Nanobody variants against an ABM domain-containing protein

Target, an ABM domain-containing protein from Alphaproteobacteria: MIVRTWMAYAKPDNARAYRDHLTAHVIPKLQKLHGFEGLELCSAQRGDLVELLVISRWESMDAVKAFAGPKPERAVVEPGAQAVLEEFDDVVFHYEVALDAPGA

Starting nanobody, numbered sequentially along the chain: EVQLVESGGGVVQPGGSLRLSCAASGSTLIIRKAAWYRQAPGKQRELVALINPAGSTFSADSVKGRFTISRVNAKDTVYLQMNSLRPEDTALYYCYMFVFRGGSAHKYWGQGTLVTVSS

Structure prediction before any mutation:
Amino acid sequence: MIVRTWMAYAKPDNARAYRDHLTAHVIPKLQKLHGFEGLELCSAQRGDLVELLVISRWESMDAVKAFAGPKPERAVVEPGAQAVLEEFDDVVFHYEVALDAPGA
Amino acid sequence: EVQLVESGGGVVQPGGSLRLSCAASGSTLIIRKAAWYRQAPGKQRELVALINPAGSTFSADSVKGRFTISRVNAKDTVYLQMNSLRPEDTALYYCYMFVFRGGSAHKYWGQGTLVTVSS
Repeated sequence: MIVRTWMAYAKPDNARAYRDHLTAHVIPKLQKLHGFEGLELCSAQRGDLVELLVISRWESMDAVKAFAGPKPERAVVEPGAQAVLEEFDDVVFHYEVALDAPGA
Repeated sequence: EVQLVESGGGVVQPGGSLRLSCAASGSTLIIRKAAWYRQAPGKQRELVALINPAGSTFSADSVKGRFTISRVNAKDTVYLQMNSLRPEDTALYYCYMFVFRGGSAHKYWGQGTLVTVSS
């Protein structure tokens, strides 16, 4: 299992708009892809901006490449998302899940 | 006001090494993202390397295995170690930082440091 992480920053109102964009346009497309295992949007207040961490889970790097193309470390950012972000990463990071321990 | 001061550029022979540094002057900063970009004459500026808040690094395919970004948070300084330099690495290298200072987000660019790789 591969964890794909991407970070961005938005003003508080635009952070909500980004969540709505994910819900309406991005997540439904991802849910149709073979090997997509799920997505979490995390947020934290950082000064005057909201830090957004998007964590997606994928069966394999091949599944990630089917979504992201041959350069999977480059971010896939739709224009609608770019319009509401103050800053976003042009790159994404991938991690292999080495340990998955359930809660008690 | 915060200024980014780049240093370490210069003229080097093919196969040589340079270490670029980018120091943020001014107030204490929380660096959330740092990157090195380069622009060769007649070309578009390109991302060379990036380091995220967790310390994970990215290097562009053209420099992967040769260039490594690092940072020392206590010094508000970011480095680019450049090994096995090639003539095509000749460019103006820019430091970029996305930071929080006094609770506010700021984007800073350095003025650039020139790297020339020639025999």

All structures and binding outcomes here were predicted by a model, and none was measured in an assay.

A first pass with P53Q/S104G suggested a large loss of predicted binding. In the starting binder, P53 of CDR2 lay against target M7, while S104 of CDR3 only grazed target D48. The variant could not be placed reliably on the target, and the effects of the two mutations could not be separated. The starting design remained the incumbent, the best design so far.

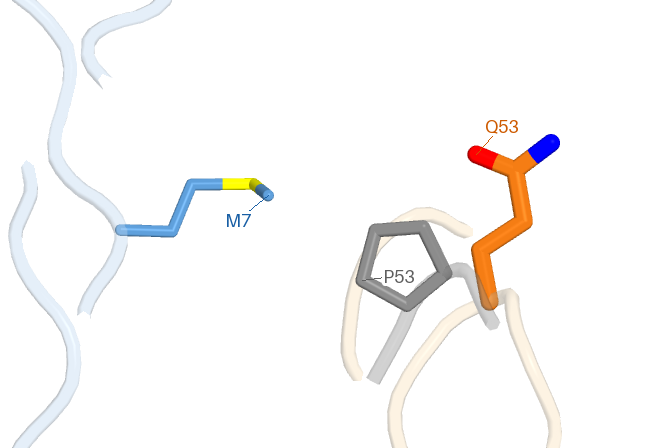
P53Q beside target M7, with the old side chain in gray, the new one in orange and the target in blue. Dashes in these pictures mark polar contacts in a single prediction; the text counts only contacts that most of the models share.

Engineered into the incumbent, N52V loosened predicted binding. Valine kept the contact that this CDR2 asparagine had made with target F93, but binder L50 lost its hold on F93 and binder P53 came away from target M7. The branched side chain may have disturbed how the surrounding loop sat, and the mutation was dropped.

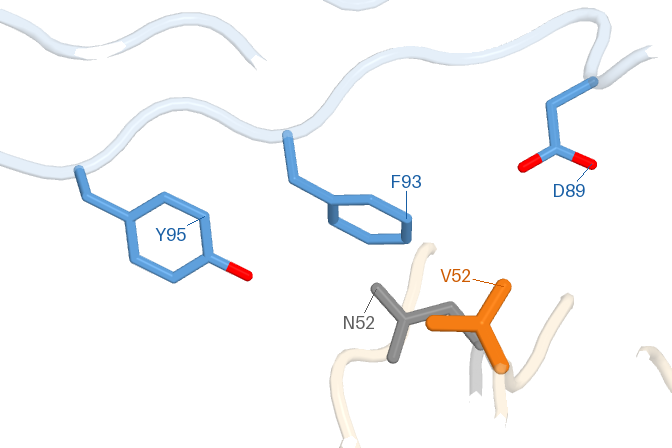
N52V with target D89, F93 and Y95.

With N52L/Y96M, the binder was expected to bind far less strongly. N52 had rested on target F93, and Y96 in CDR3 had hydrogen-bonded to target E87, a bond that methionine has no hydroxyl to make. No dependable pose emerged to show which mutation mattered more, and neither was kept.

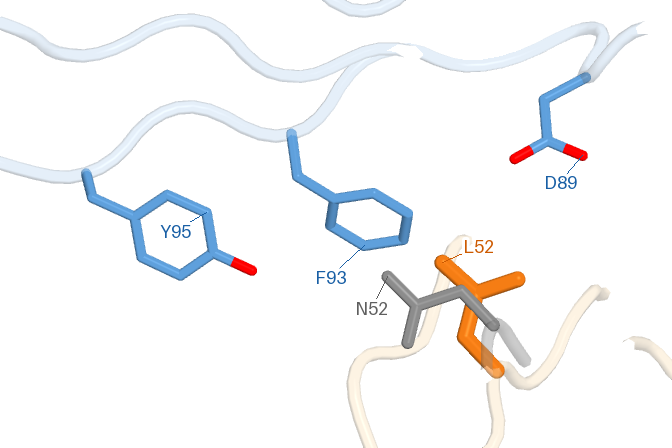
N52L with target D89, F93 and Y95.

The thing to know about A54L is that it strengthened the predicted interaction. Alanine at this CDR2 position had made no lasting contact, whereas leucine reached target M7. The longer nonpolar side chain probably helped by covering more of the hydrophobic methionine. This variant became the incumbent.

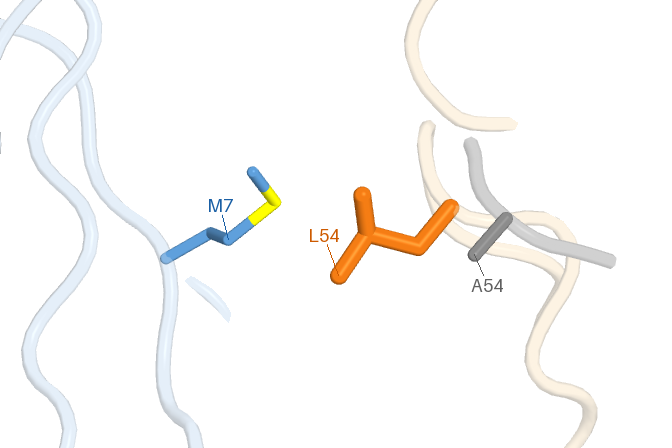
A54L beside target M7.

For the binder carrying N52M, predicted association was strongly disfavored relative to the incumbent. Replacing the asparagine that lay on target F93 was enough to leave the model without a convincing complex. Methionine would ordinarily suit an aromatic neighbor, so the position seemed to need asparagine's compact shape or polar amide more than added hydrophobicity. N52 was retained.

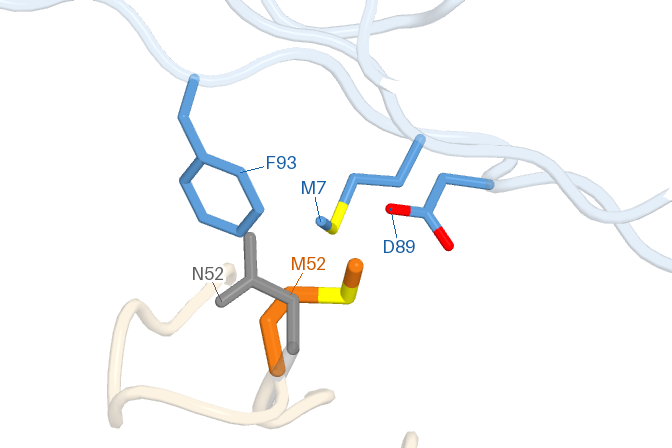
N52M, laid onto the earlier design's pose, with target M7, D89 and F93.

Variant F58R/F100M behaved in the model as a badly compromised binder and was discarded. F58 in CDR2 had packed against target E73, R74, V91 and F93, and F100 in CDR3 against target Y9, R46, G47 and L49. Removing two well-engaged rings at once plausibly cost too much packing, although the variant's pose was too uncertain to check this.

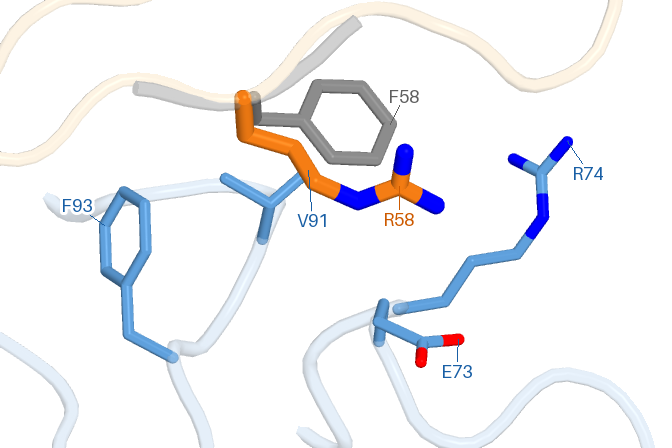
F58R with target E73, R74, V91 and F93.

A pass with P53S/S56V pointed to much weaker predicted binding, so the incumbent stood. Binder P53 had touched target M7, and S56, also in CDR2, had lain on target F93 while hydrogen-bonding to target Y95. The pair put a polar group beside the methionine and removed one beside the tyrosine. Either could have hurt, and no reliable pose was found.

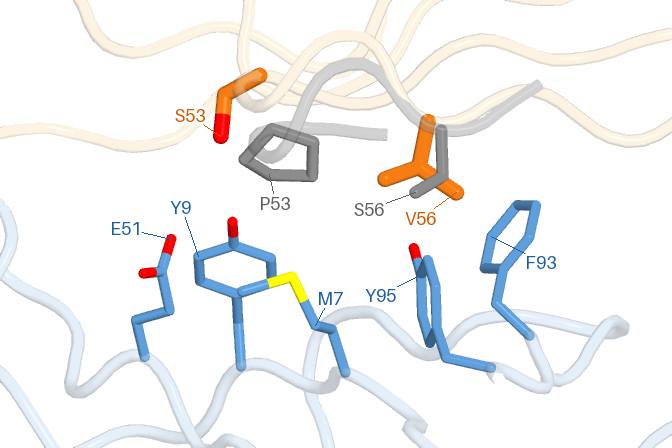
P53S/S56V, laid onto the earlier design's pose, with target M7, Y9, E51, F93 and Y95.

Introduced into the incumbent, R32Q/N52T/K107D sharply loosened predicted binding. R32 in CDR1 had formed a salt bridge with target E51, despite lying near the positive target R46. K107 in CDR3 had paired with target E87 and hydrogen-bonded to the backbone of target E86. Neutralizing one charge and reversing the other probably suited these acidic partners poorly, but N52 also changed and the pose was unresolved. All three mutations were dropped.

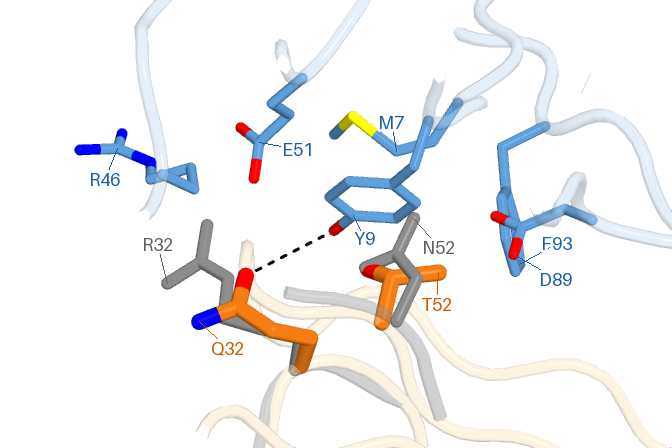
R32Q and N52T with target M7, Y9, R46, E51, D89 and F93.

Once mutated by S56N/T57E, the binder was expected to bind more strongly. Asparagine kept both of serine's interactions, packing on target F93 and hydrogen-bonding to target Y95. Binder position 57 only brushed F93 before and after, and binder K107 lost some packing against target E87. The contacts did not explain the gain, but both mutations passed into the new incumbent.

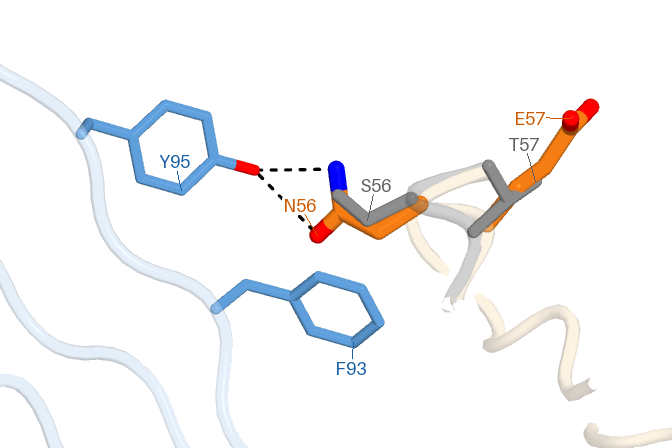
S56N/T57E with target F93 and Y95.

The main point about P53L/E57Y is that it greatly weakened the predicted interaction. Leucine failed to keep proline's contact with target M7, and tyrosine, like glutamate, hardly reached target F93. Binder L54 also left M7, and binder F58 left F93. The added bulk may have pushed CDR2 off this hydrophobic surface, and the pair was rejected.

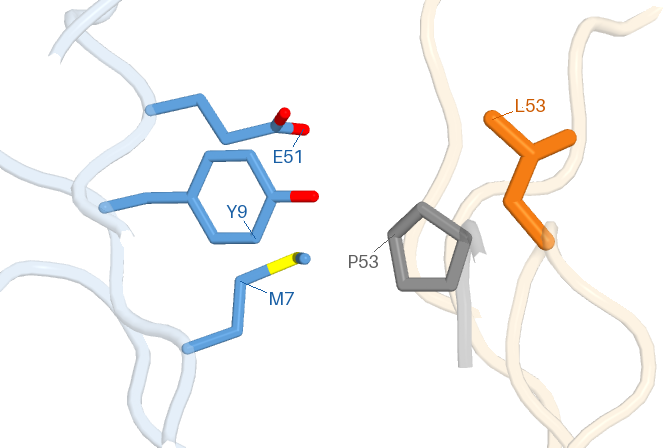
P53L with target M7, Y9 and E51.

For the binder carrying F58Y/G103D, predicted association was favored over the incumbent. Tyrosine preserved the ring packing on target V91 and F93, though not the contact with target E73. In CDR3, aspartate kept glycine's backbone hydrogen bond to target D48 and added packing on target G47. It also brought a negative charge close to D48, and binder A105 lost its backbone bond to that residue. These mixed changes offered no clear reason for the gain. Both mutations were carried forward.

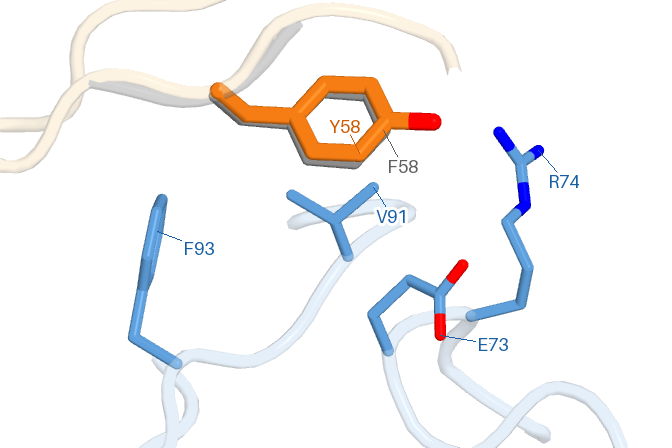
F58Y with target E73, R74, V91 and F93.

Variant L29V/K33I was modelled as a much poorer binder and was set aside. Position 29 in CDR1 made no stable contact with either side chain. Binder K33 had formed salt bridges with target E87 and D89 and a hydrogen bond to the backbone of target F88, whereas isoleucine kept only the packing on E87. New hydrogen bonds from binder Y37 to target D90 and from binder N52 to target D89 did not compensate. Losing the lysine's charge between two acids was the likelier cause.

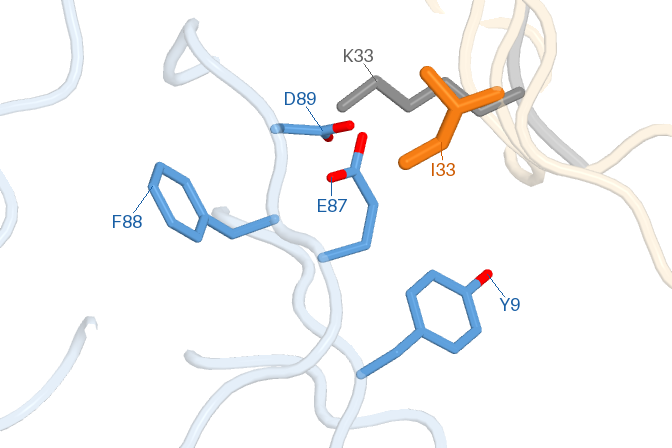
K33I with target Y9, E87, F88 and D89.

A pass with N52K/N56L indicated severe harm to predicted binding, and neither mutation was kept. Lysine traded packing on target F93 for a salt bridge with target D89, while leucine stayed on F93 but lost the hydrogen bond to target Y95. Binder Y37 gained a bond to target D90 and binder Y58 reached target E73, but binder P53 and L54 both left target M7. The new contacts seemed a poor exchange for those lost.

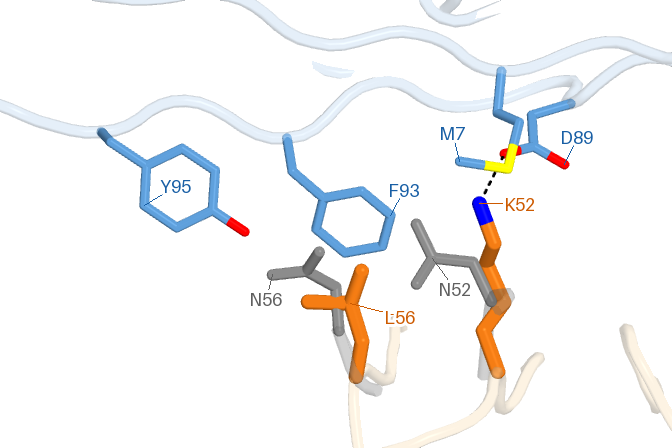
N52K/N56L with target M7, D89, F93 and Y95.

Built into the incumbent, N52F/F98G loosened predicted binding by a wide margin. It placed a large ring where asparagine had met target F93, and it removed the CDR3 ring that had packed on target Y9 and E87. Crowding at one site and a gap at the other were both plausible, but the model gave no trustworthy pose. The incumbent was unchanged.

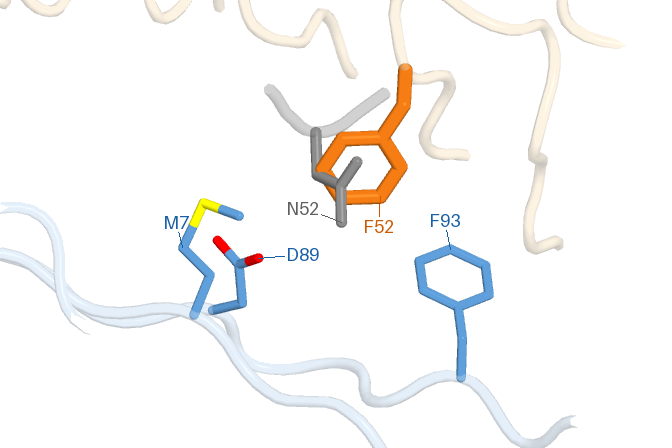
N52F with target M7, D89 and F93.

With L29V/P53A/H106Y, the binder was expected to bind more strongly. Alanine kept proline's contact with target M7, while binder positions 29 and 106 (in CDR3) had no persistent contact before or after. Binder N52 now packed on M7 and hydrogen-bonded to target D89, and framework Y37 bonded to target D90. Binder R32 lost a hydrogen bond to target Y9, and binder F100 left target G47. A small nonpolar residue at 53 may have let CDR2 settle differently, though no mutation was tested alone. All three entered the incumbent.

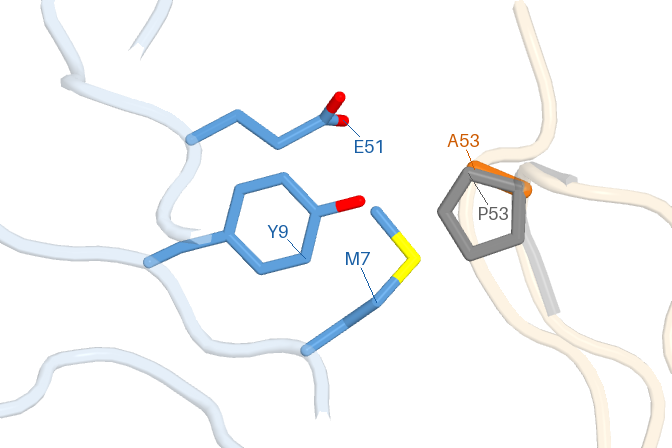
P53A with target M7, Y9 and E51.

The notable thing about N52R/D103Y is that it heavily weakened the predicted interaction. Arginine formed a salt bridge with target D89 and packed on target F93, but binder positions 52, 53 and 54 all lost target M7. The Y37 bond to target D90 also went, while binder R32 regained target Y9. Tyrosine at 103 kept the contacts with target G47 and D48 without the charge repulsion. As with lysine, a long basic residue at 52 appeared to reach D89 at the expense of M7. The pair was dropped.

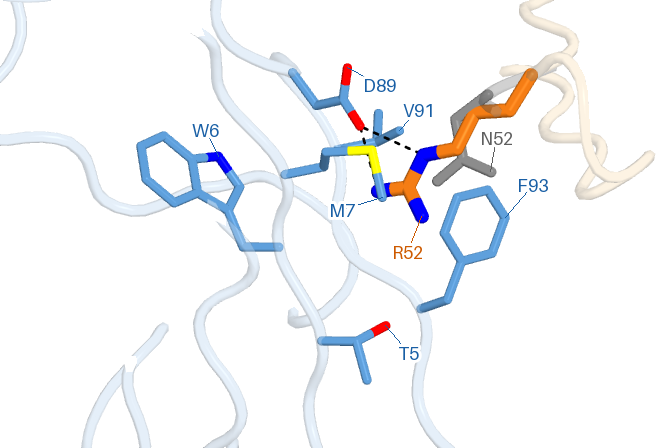
N52R with target T5, W6, M7, D89, V91 and F93.

For the binder carrying N52M/E57W, predicted association was heavily disfavored, and the incumbent stayed. Methionine could not reproduce asparagine's hydrogen bond to target D89, and tryptophan added bulk where glutamate had only skimmed target F93. The pose was uncertain. N52M had been damaging by itself earlier, so this result said little about the tryptophan.

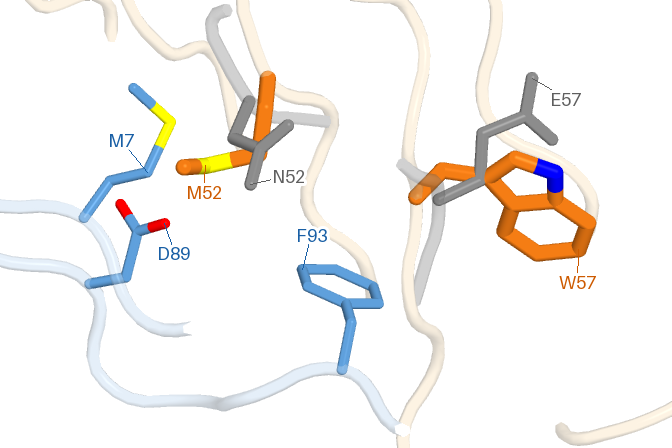
N52M/E57W, laid onto the earlier design's pose, with target M7, D89 and F93.

Variant N56V/D103N came out as a far weaker predicted binder and was not adopted. Valine still packed on target F93 but could not hydrogen-bond to target Y95. Asparagine at 103 kept the contacts with target G47 and D48 and removed the like-charge pairing. Elsewhere, binder K33 and N52 both lost target D89, and N52 also lost target M7. Position 56 was the more suspect, since every variant with a nonpolar residue there fared badly, though always alongside another mutation.

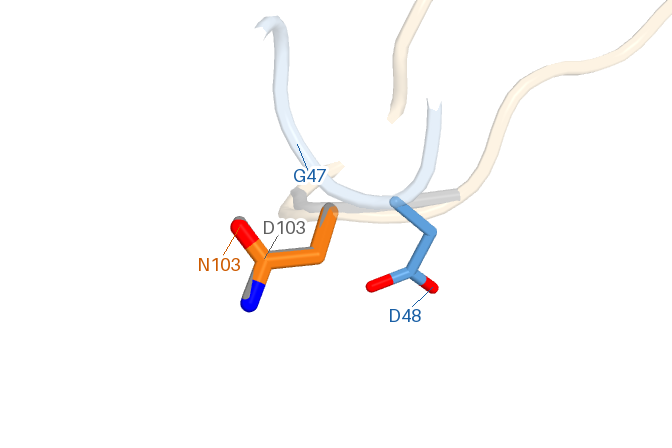
D103N with target G47 and D48.

The best design overall was the incumbent produced by L29V/P53A/H106Y, which also carried A54L, S56N/T57E and F58Y/G103D. It was predicted to bind far better than the start, with a confidently modelled interface.

Final nanobody: EVQLVESGGGVVQPGGSLRLSCAASGSTVIIRKAAWYRQAPGKQRELVALINALGNEYSADSVKGRFTISRVNAKDTVYLQMNSLRPEDTALYYCYMFVFRGDSAYKYWGQGTLVTVSS

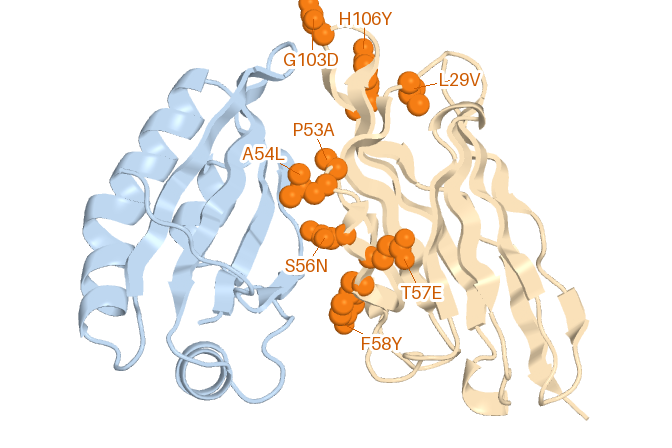
The whole final complex, with the target in pale blue, the binder in pale orange and the side chains that differ from the start as orange spheres.

The predictions favored a binder whose CDR2 covered the target's exposed hydrophobic strand residues. Binder N52, A53 and L54 met target M7, with leucine at 54 the only gain traced to a single mutation, while binder L50 and an aromatic ring at 58 covered target V91 and F93. Asparagine was preferred at 52, where it finally bonded to target D89, and every replacement tried there came with weaker predicted binding. Position 53 did best with alanine or proline, and 56 with a small polar side chain able to bond to target Y95.

Around that patch, the favored designs answered the target's acids with positive charges and hydrogen-bond donors: binder R32 to target E51, K33 to E87 and D89, Y96 and K107 to E87, and Y37 to D90. In CDR3 they kept binder F98 on target Y9 and E87, F100 on target R46 and L49, and the backbone of 103 bonded to target D48. The predictions argued against bulk at binder positions 52 and 53, nonpolar residues at 56, and removal of the basic or aromatic anchors, although most of that evidence came from combined mutations.